# Antibody Fv variants against an Aspergillaceae Kp4-domain protein

The target is a killer toxin Kp4 domain-containing protein from Aspergillaceae.

Target sequence, possibly a single domain: MKSIAFLLLAVPLSLADNCRPNIQYCGYNLLKRGNYYAQINDALRDANQPTDETHVDQGLFWCTGGANGEITFISFCQSGCHDGGTGRSDWCN

Starting Fv, numbered sequentially along each chain: VH: EVQLQESGAELVRPGTSVKMSCKAAGYTFTKHWIGWVKQRPGHGLEWIGDILPSDGETNYNEKFKGKATLTADTSSSTAYMQLSSLTSEDSALYYCARSYIRNGKLRAYWGQGTLVTVSA VL: DIVMTQSPASLSASVGETVTITCRASENLHGLRTWYQQKQGKSPQLLVYNSGLHAEGVPSRFSGSGSGTQFSLKINSLQPEDFGSYYCQHLDGWDRTFGTGTKLEIK

Folding the sequences together gives this model.
Amino acid sequence: MKSIAFLLLAVPLSLADNCRPNIQYCGYNLLKRGNYYAQINDALRDANQPTDETHVDQGLFWCTGGANGEITFISFCQSGCHDGGTGRSDWCN
Amino acid sequence: EVQLQESGAELVRPGTSVKMSCKAAGYTFTKHWIGWVKQRPGHGLEWIGDILPSDGETNYNEKFKGKATLTADTSSSTAYMQLSSLTSEDSALYYCARSYIRNGKLRAYWGQGTLVTVSA
Amino acid sequence: DIVMTQSPASLSASVGETVTITCRASENLHGLRTWYQQKQGKSPQLLVYNSGLHAEGVPSRFSGSGSGTQFSLKINSLQPEDFGSYYCQHLDGWDRTFGTGTKLEIK
């Protein structure tokens, strides 16, 4: 069983918001922004990546947007994922 | 297969408006942003704006605010662009286009272009 | 606004040569950096993005590189079908800027 998806019932305290289209996000910034835990895990699994906390937080994801704020995996940031600030893409160090 | 089919060429007079269409097939039209691009000879490619059909949200290049109006009809899976107050500077080839990443791969789909000729 | 300038603006080259087209931005770019090829009378077609990822069906002789304010498209061993126009583009939410374009002609 993939119990990480089950943990989404413990909704983050932040206001849910869709990602901005065509911006790259560190996983930790998606989690601050909205209810992205399940989507991050799905994107990591689809790319055959680990779904541990480090890969969730330090993964780099592309926001395609769409009606559901959809994301896809770009890469894992082995040296950490850099916060690019509001309205700008994040990137791998 | 994703297909974007644009409306036919337009020959129009200065000071009038023109509305062109981009009919989408092969994907869920309402869920994905679709954009418009202008190409004039010698001026390359210029992004005009994008629309999300599900709620009508738009993002415009500042240069085209007041010139271009983007709309969408979800029942016909068709995006529209209206150009107002036409001048000779608006004579161009206009593309609709869709770009997105899935599973780390960027995909780009373009219509065939709508030629607009503004002639006195 | 971000300004992206391509160099050279035009280029003559022979089949079998290697050429490099460069895109320079007015500020650091951290979004998606792409290259398009456009043949006369056709829509632009995506070639490469993010320094070396290929669109489907794009030959390995095309390669991208660079980061920050400058990124490049290299075409090794030019083929007859490679002649046409090339455009860079940056995609980052608010920025959909195209480069000024490069026309690649047969020598």

All structures and binding outcomes here are computed predictions, with no affinity measurements behind them.

## 1. Heavy R102K

With heavy R102K, in CDR-H3, predicted affinity rises. The starting design has no reliable pose, so there are no earlier contacts to compare. Lysine keeps the positive charge on a slimmer side chain and only grazes target T72, too little to explain the gain. This variant becomes the template, the design on which further mutations are made.

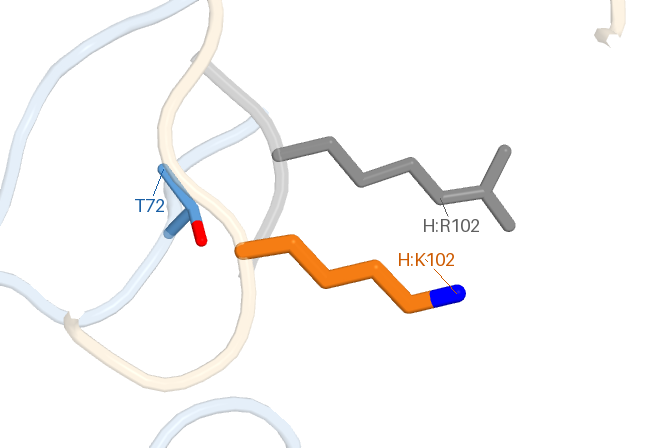
Heavy R102K near target T72, with the old side chain gray, the new one orange and target residues blue. Here and below, any dashes link polar atoms that lie close in one sampled model; the description keeps to bonds found in a majority of the models.

## 2. Light L32I

Light L32I, in CDR-L1, is predicted to bind far more tightly. Both leucine and isoleucine rest against target W62, but new contacts appear in CDR-H3. Heavy K102 packs against target T72, while heavy N103 and G104 form backbone-to-backbone hydrogen bonds with target F73 and I74. Isoleucine branches closer to the backbone, which may seat the Fv so that CDR-H3 can pair with this target strand. The mutation joins the template.

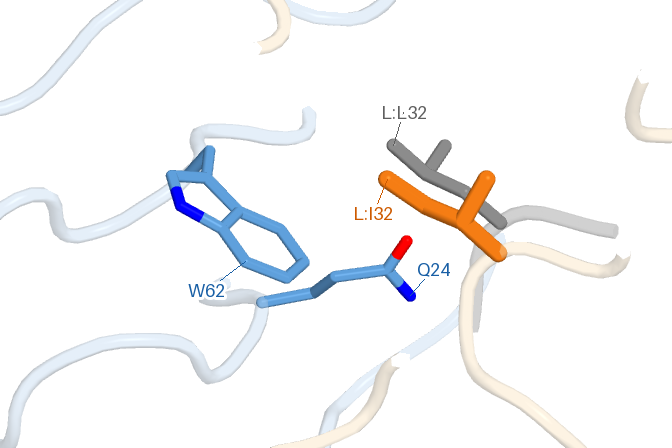
Light L32I beside target Q24 and W62.

## 3. Light G93V

Predicted affinity falls sharply with light G93V, in CDR-L3. The glycine makes a backbone-to-backbone hydrogen bond with target N22, whereas the valine variant has no dependable pose. Glycine permits close approach and unusual backbone angles, either of which a branched side chain could prevent. The template is unchanged.

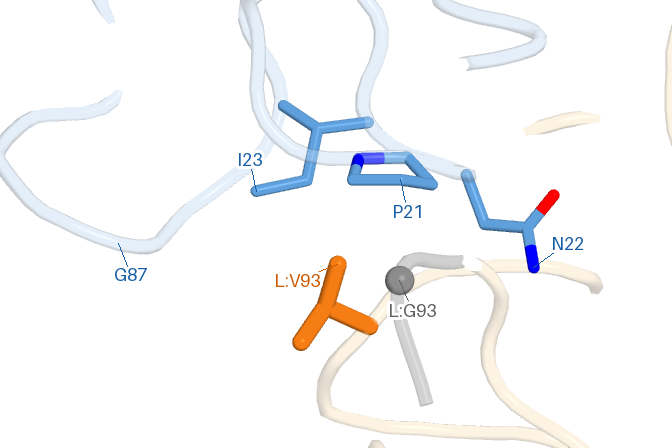
Light G93V with target P21, N22, I23 and G87.

## 4. Heavy I101W

Heavy I101W, in CDR-H3, is computed to be strongly unfavorable. Tryptophan still lies against target W62 and I74, but isoleucine's backbone hydrogen bond to target T72 disappears. So do the packing of heavy K102 and the strand pairing of heavy N103 and G104. The large ring probably holds the loop away from the strand, so I101 stays.

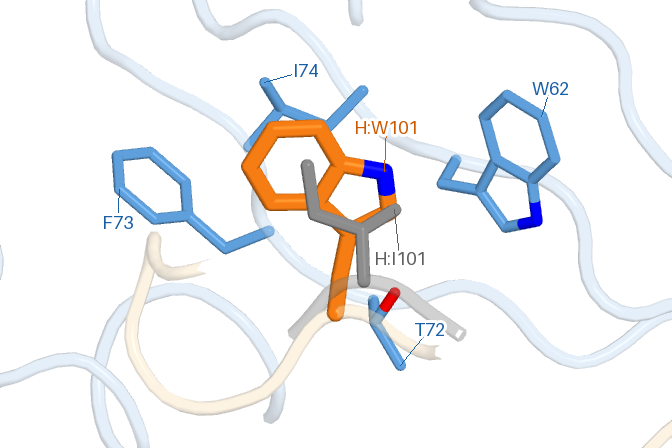
Heavy I101W with target W62, T72, F73 and I74.

## 5. Light D92G

The light D92G variant, altered in CDR-L3, is far inferior by the score. Aspartate hydrogen-bonds to target S89, and with glycine no pose can be placed reliably. Removing the side chain takes away that polar anchor and may also loosen the loop. The template keeps D92.

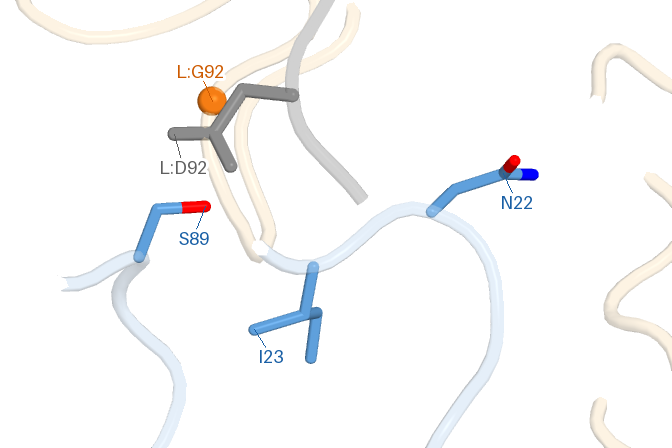
Light D92G near target N22, I23 and S89.

## 6. Light D92F

Light D92F is predicted to bind more weakly. Phenylalanine lies against target Q24, S89 and W91, but its side chain cannot make aspartate's hydrogen bond to S89. The loss is smaller than with glycine, suggesting that packing only partly replaces the polar contact. The mutation is dropped.

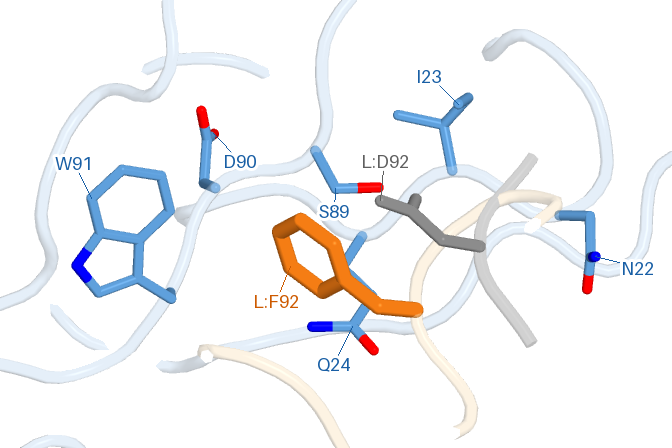
Light D92F among target N22, I23, Q24, S89, D90 and W91.

## 7. Light G93A

For light G93A, predicted affinity falls. Alanine preserves the backbone bond to target N22 and adds packing against target N22 and I23, so lost contacts do not explain the result. Even a methyl group may strain a loop shape that suits glycine, though less severely than valine. G93 remains.

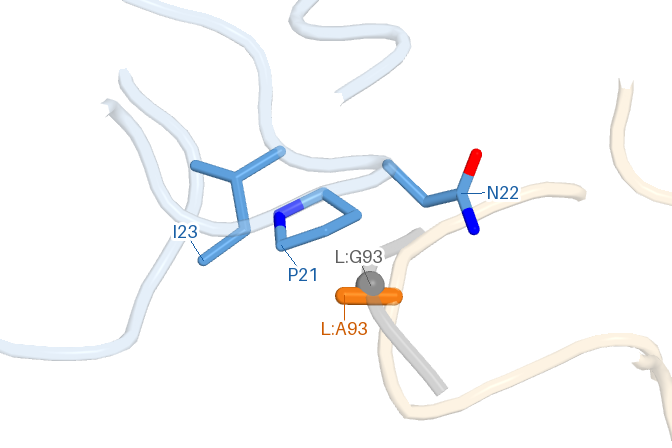
Light G93A beside target P21, N22 and I23.

## 8. Light G93M

Light G93M is inferior by the score. The backbone bond to target N22 survives, and methionine reaches target I23 and R88. Its flexible, unbranched chain may be easier to accommodate than valine, but the added packing apparently cannot repay the loss of glycine. The template stands.

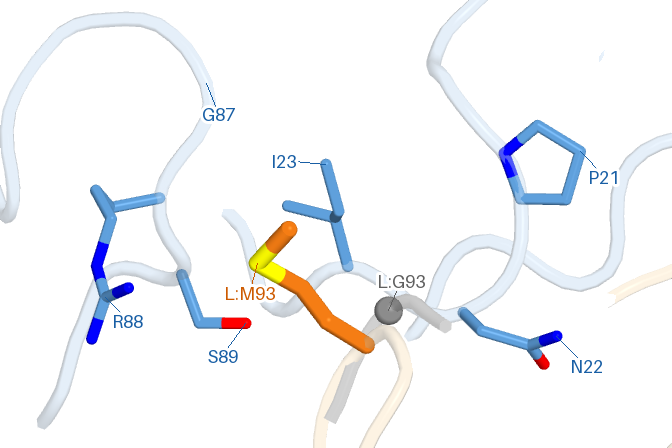
Light G93M with target P21, N22, I23, G87, R88 and S89.

## 9. Light R96S

The CDR-L3 mutation light R96S is computed to be unfavorable and is not kept. Arginine rests against target N22, while the short serine makes no lasting contact, and the pose shifts. Heavy K31 trades its salt bridge with target E70 for packing and a backbone bond with target A67. Heavy W33 loses its hydrogen bond to the target T64 backbone and settles against target G65, and heavy I101 loses its bond to target T72. The arginine seems to help orient the whole Fv.

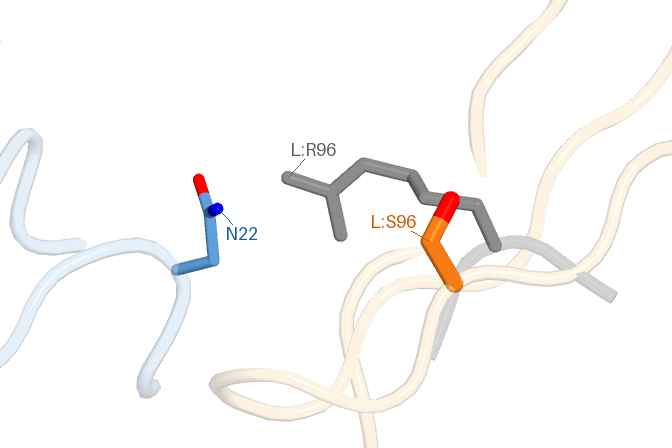
Light R96S near target N22.

## 10. Heavy N103W

Heavy N103W, in CDR-H3, is predicted to bind much more weakly. Asparagine hydrogen-bonds to the backbone of target D46, packs against target A47 in the same helix, and pairs with the target F73 backbone. Tryptophan merely leans on D46. Heavy I101 gains packing on target T72, but heavy K102 loses it, and heavy G104 loses its bond to target I74. A small polar residue appears to fit better between helix and strand, and N103 is retained.

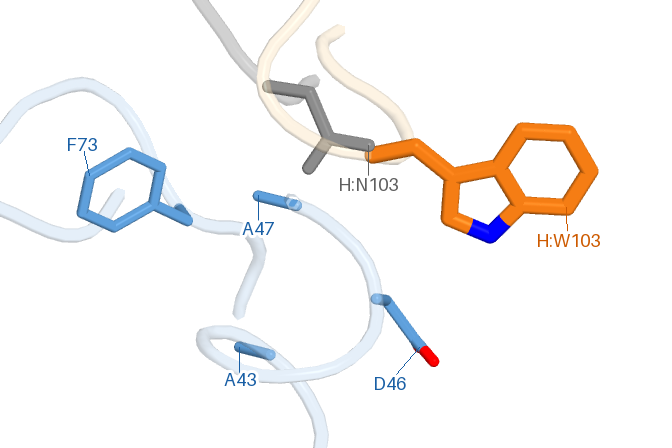
Heavy N103W with target A43, D46, A47 and F73.

## 11. Light G31I

With light G31I, in CDR-L1, predicted affinity falls steeply. Glycine only brushes target Q24, whereas isoleucine packs against target S89, and light R96 gains a hydrogen bond to target N22. These added contacts do not explain the decline; the loop may need glycine's backbone freedom. The template keeps G31.

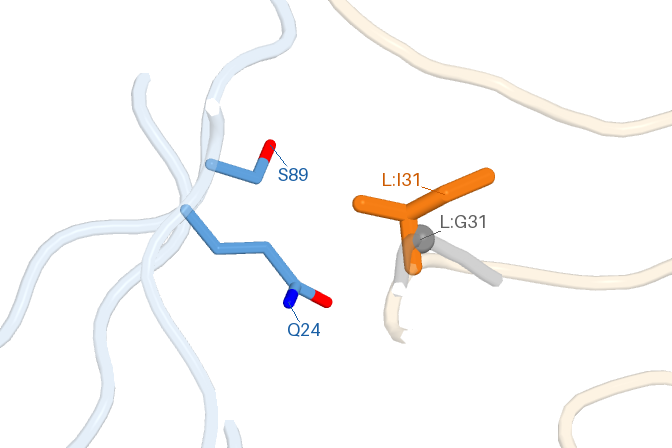
Light G31I near target Q24 and S89.

## 12. Heavy N103I + light D92E

Heavy N103I + light D92E is far inferior by the score. Isoleucine gives up asparagine's hydrogen bonds and only skims target D46, A47, T72 and F73. Glutamate, longer than aspartate, forms a salt bridge with target R88 and bonds to the target S89 backbone, packing against both residues. Light H30 gains contacts with the same pair.

Meanwhile, heavy K31 loses its salt bridge with target E70, and heavy W33 and K102 lose their packing on target P21 and T72, respectively. Light-chain contacts may grow at the heavy chain's expense, but neither mutation can be blamed alone. Both are discarded.

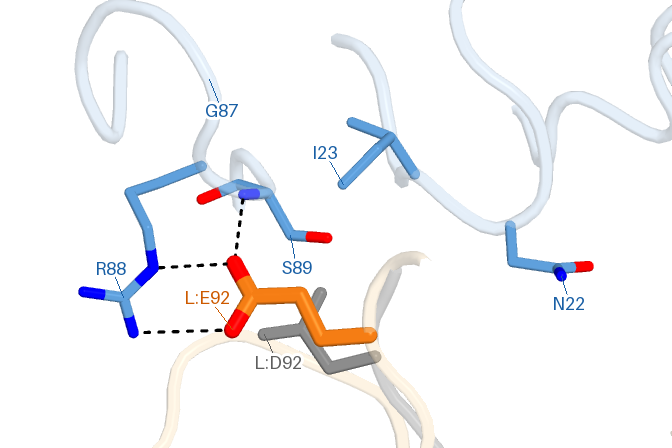
Light D92E with target N22, I23, G87, R88 and S89.

## 13. Light G31S + G93L

Light G31S + G93L is computed to be highly unfavorable. In the template, these glycines graze target Q24 and bond to the target N22 backbone, respectively; the variant has no credible pose. Their separate effects are unknown, although the result agrees with the earlier replacements of each glycine. Neither mutation is kept.

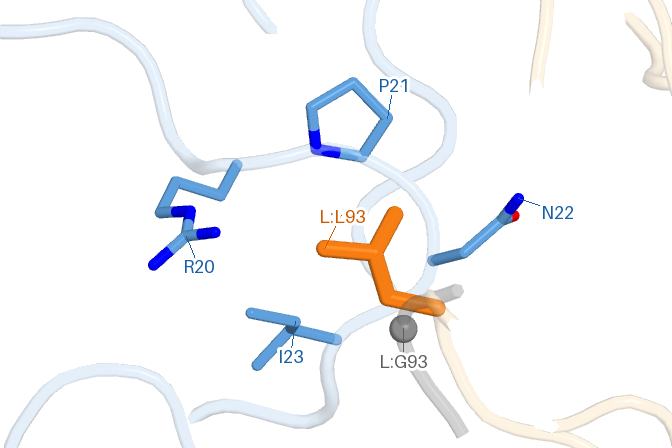
Light G93L near target R20, P21, N22 and I23.

## 14. Light L53N + W94D

Light L53N + W94D is predicted to bind more tightly. Position 53, in CDR-L2, has no persistent target contact before or after. In CDR-L3, tryptophan packs against target P21, and aspartate gives up that contact. The contacts therefore do not explain the gain. Both mutations replace hydrophobic side chains with polar ones, which might suit exposed positions, but neither can be credited separately. The pair enters the template.

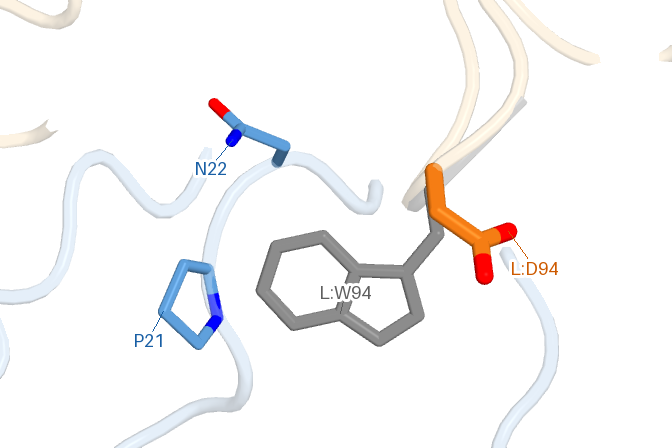
Light W94D near target P21 and N22.

## 15. Heavy A108S

Predicted affinity is essentially unchanged by heavy A108S. Neither residue at this CDR-H3 position makes steady contact with the target, so the added hydroxyl presumably has nothing there to bind. The template keeps alanine.

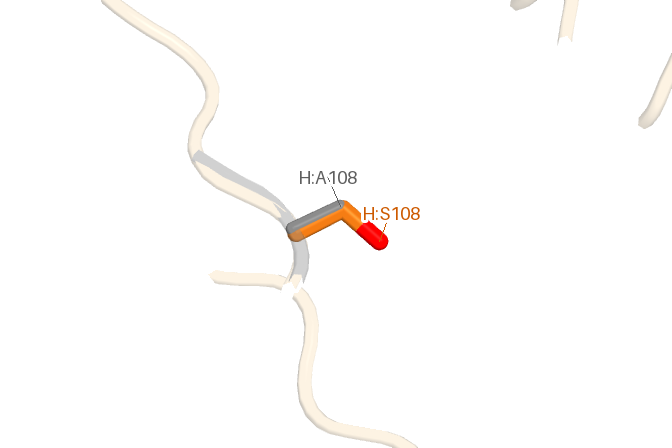
Heavy A108S, with no target residue close enough to be drawn.

## 16. Heavy L52Y + light A55G

Heavy L52Y + light A55G is inferior by the score. In CDR-H2, leucine lightly touches target T64, G65 and G66, while tyrosine packs against G66. Light position 55, in CDR-L2, has no steady contact either way. Elsewhere, target D46 loses its salt bridge with heavy K102 and a hydrogen bond from heavy N103. That loss may account for the decline, though either mutation could cause it. The template is unchanged.

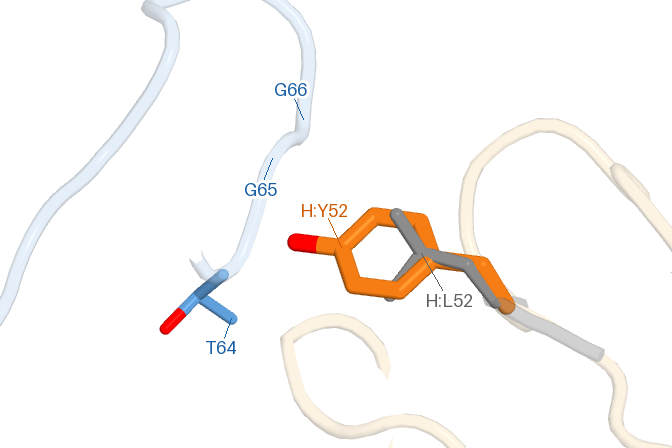
Heavy L52Y beside target T64, G65 and G66.

## 17. Light H30L

Light H30L, in CDR-L1, is predicted to bind more weakly. Like histidine, leucine makes a backbone hydrogen bond to target Q24 and packs against target W91, so the contacts offer no clear explanation. Histidine's flat, polar ring may suit the tryptophan better than an aliphatic chain does. H30 stays.

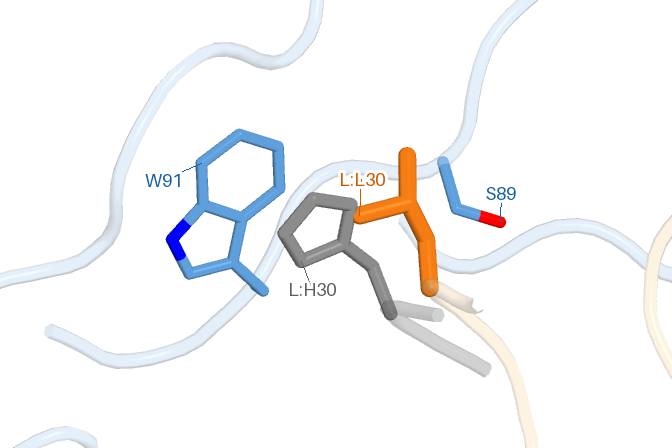
Light H30L with target S89 and W91.

## 18. Light G31K

Predicted affinity falls greatly with light G31K. Lysine, like glycine, only grazes target Q24, yet the pose moves. Heavy K31 gains contacts with target A67, and heavy W33 packs against target G65 while losing its bond to the target T64 backbone. Heavy Y100 and I101 lose their packing on target T72 and W62, respectively. Side chains as different as isoleucine and lysine both fare poorly here, suggesting that the loop depends on glycine. The mutation is rejected.

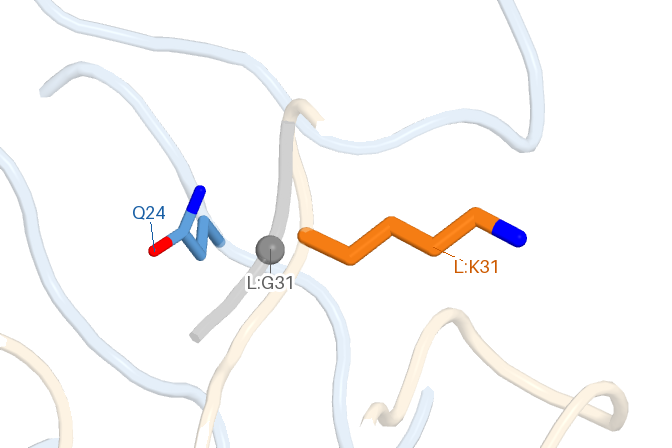
Light G31K near target Q24.

## The best design and what the target favors

The best design is variant 14, carrying heavy R102K and light L32I + L53N + W94D. It is far superior to the start by the score, and its interface is modelled with confidence.

Its sequence: VH: EVQLQESGAELVRPGTSVKMSCKAAGYTFTKHWIGWVKQRPGHGLEWIGDILPSDGETNYNEKFKGKATLTADTSSSTAYMQLSSLTSEDSALYYCARSYIKNGKLRAYWGQGTLVTVSA VL: DIVMTQSPASLSASVGETVTITCRASENLHGIRTWYQQKQGKSPQLLVYNSGNHAEGVPSRFSGSGSGTQFSLKINSLQPEDFGSYYCQHLDGDDRTFGTGTKLEIK

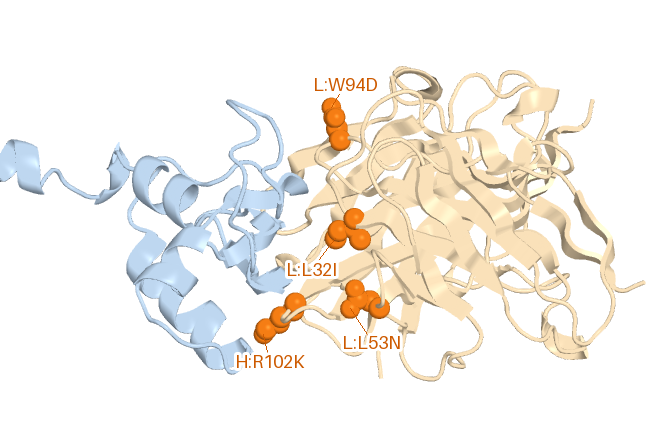
The final complex, with the target pale blue, the binder pale orange and side chains that differ from the start as orange spheres.

The predictions favor a CDR-H3 whose backbone pairs with the target strand from T72 to I74, through heavy I101, N103 and G104. Heavy I101 supplies a medium-sized hydrophobic side chain for target W62 and I74. Positively charged heavy K102 and small, polar N103 engage target D46. Aromatic heavy Y100 rests on target T72, and heavy W33 covers target P21 and N22 while bonding to the T64 backbone.

On the light chain, the predictions favor isoleucine at 32 against target W62, histidine at 30 against target W91, aspartate at 92 to bond with target S89, and the long arginine at 96 against target N22. They prefer glycine at both 31 and 93. They weigh against replacing those glycines, putting tryptophan at heavy 101 or 103, and trading hydrogen bonds for extra hydrophobic packing.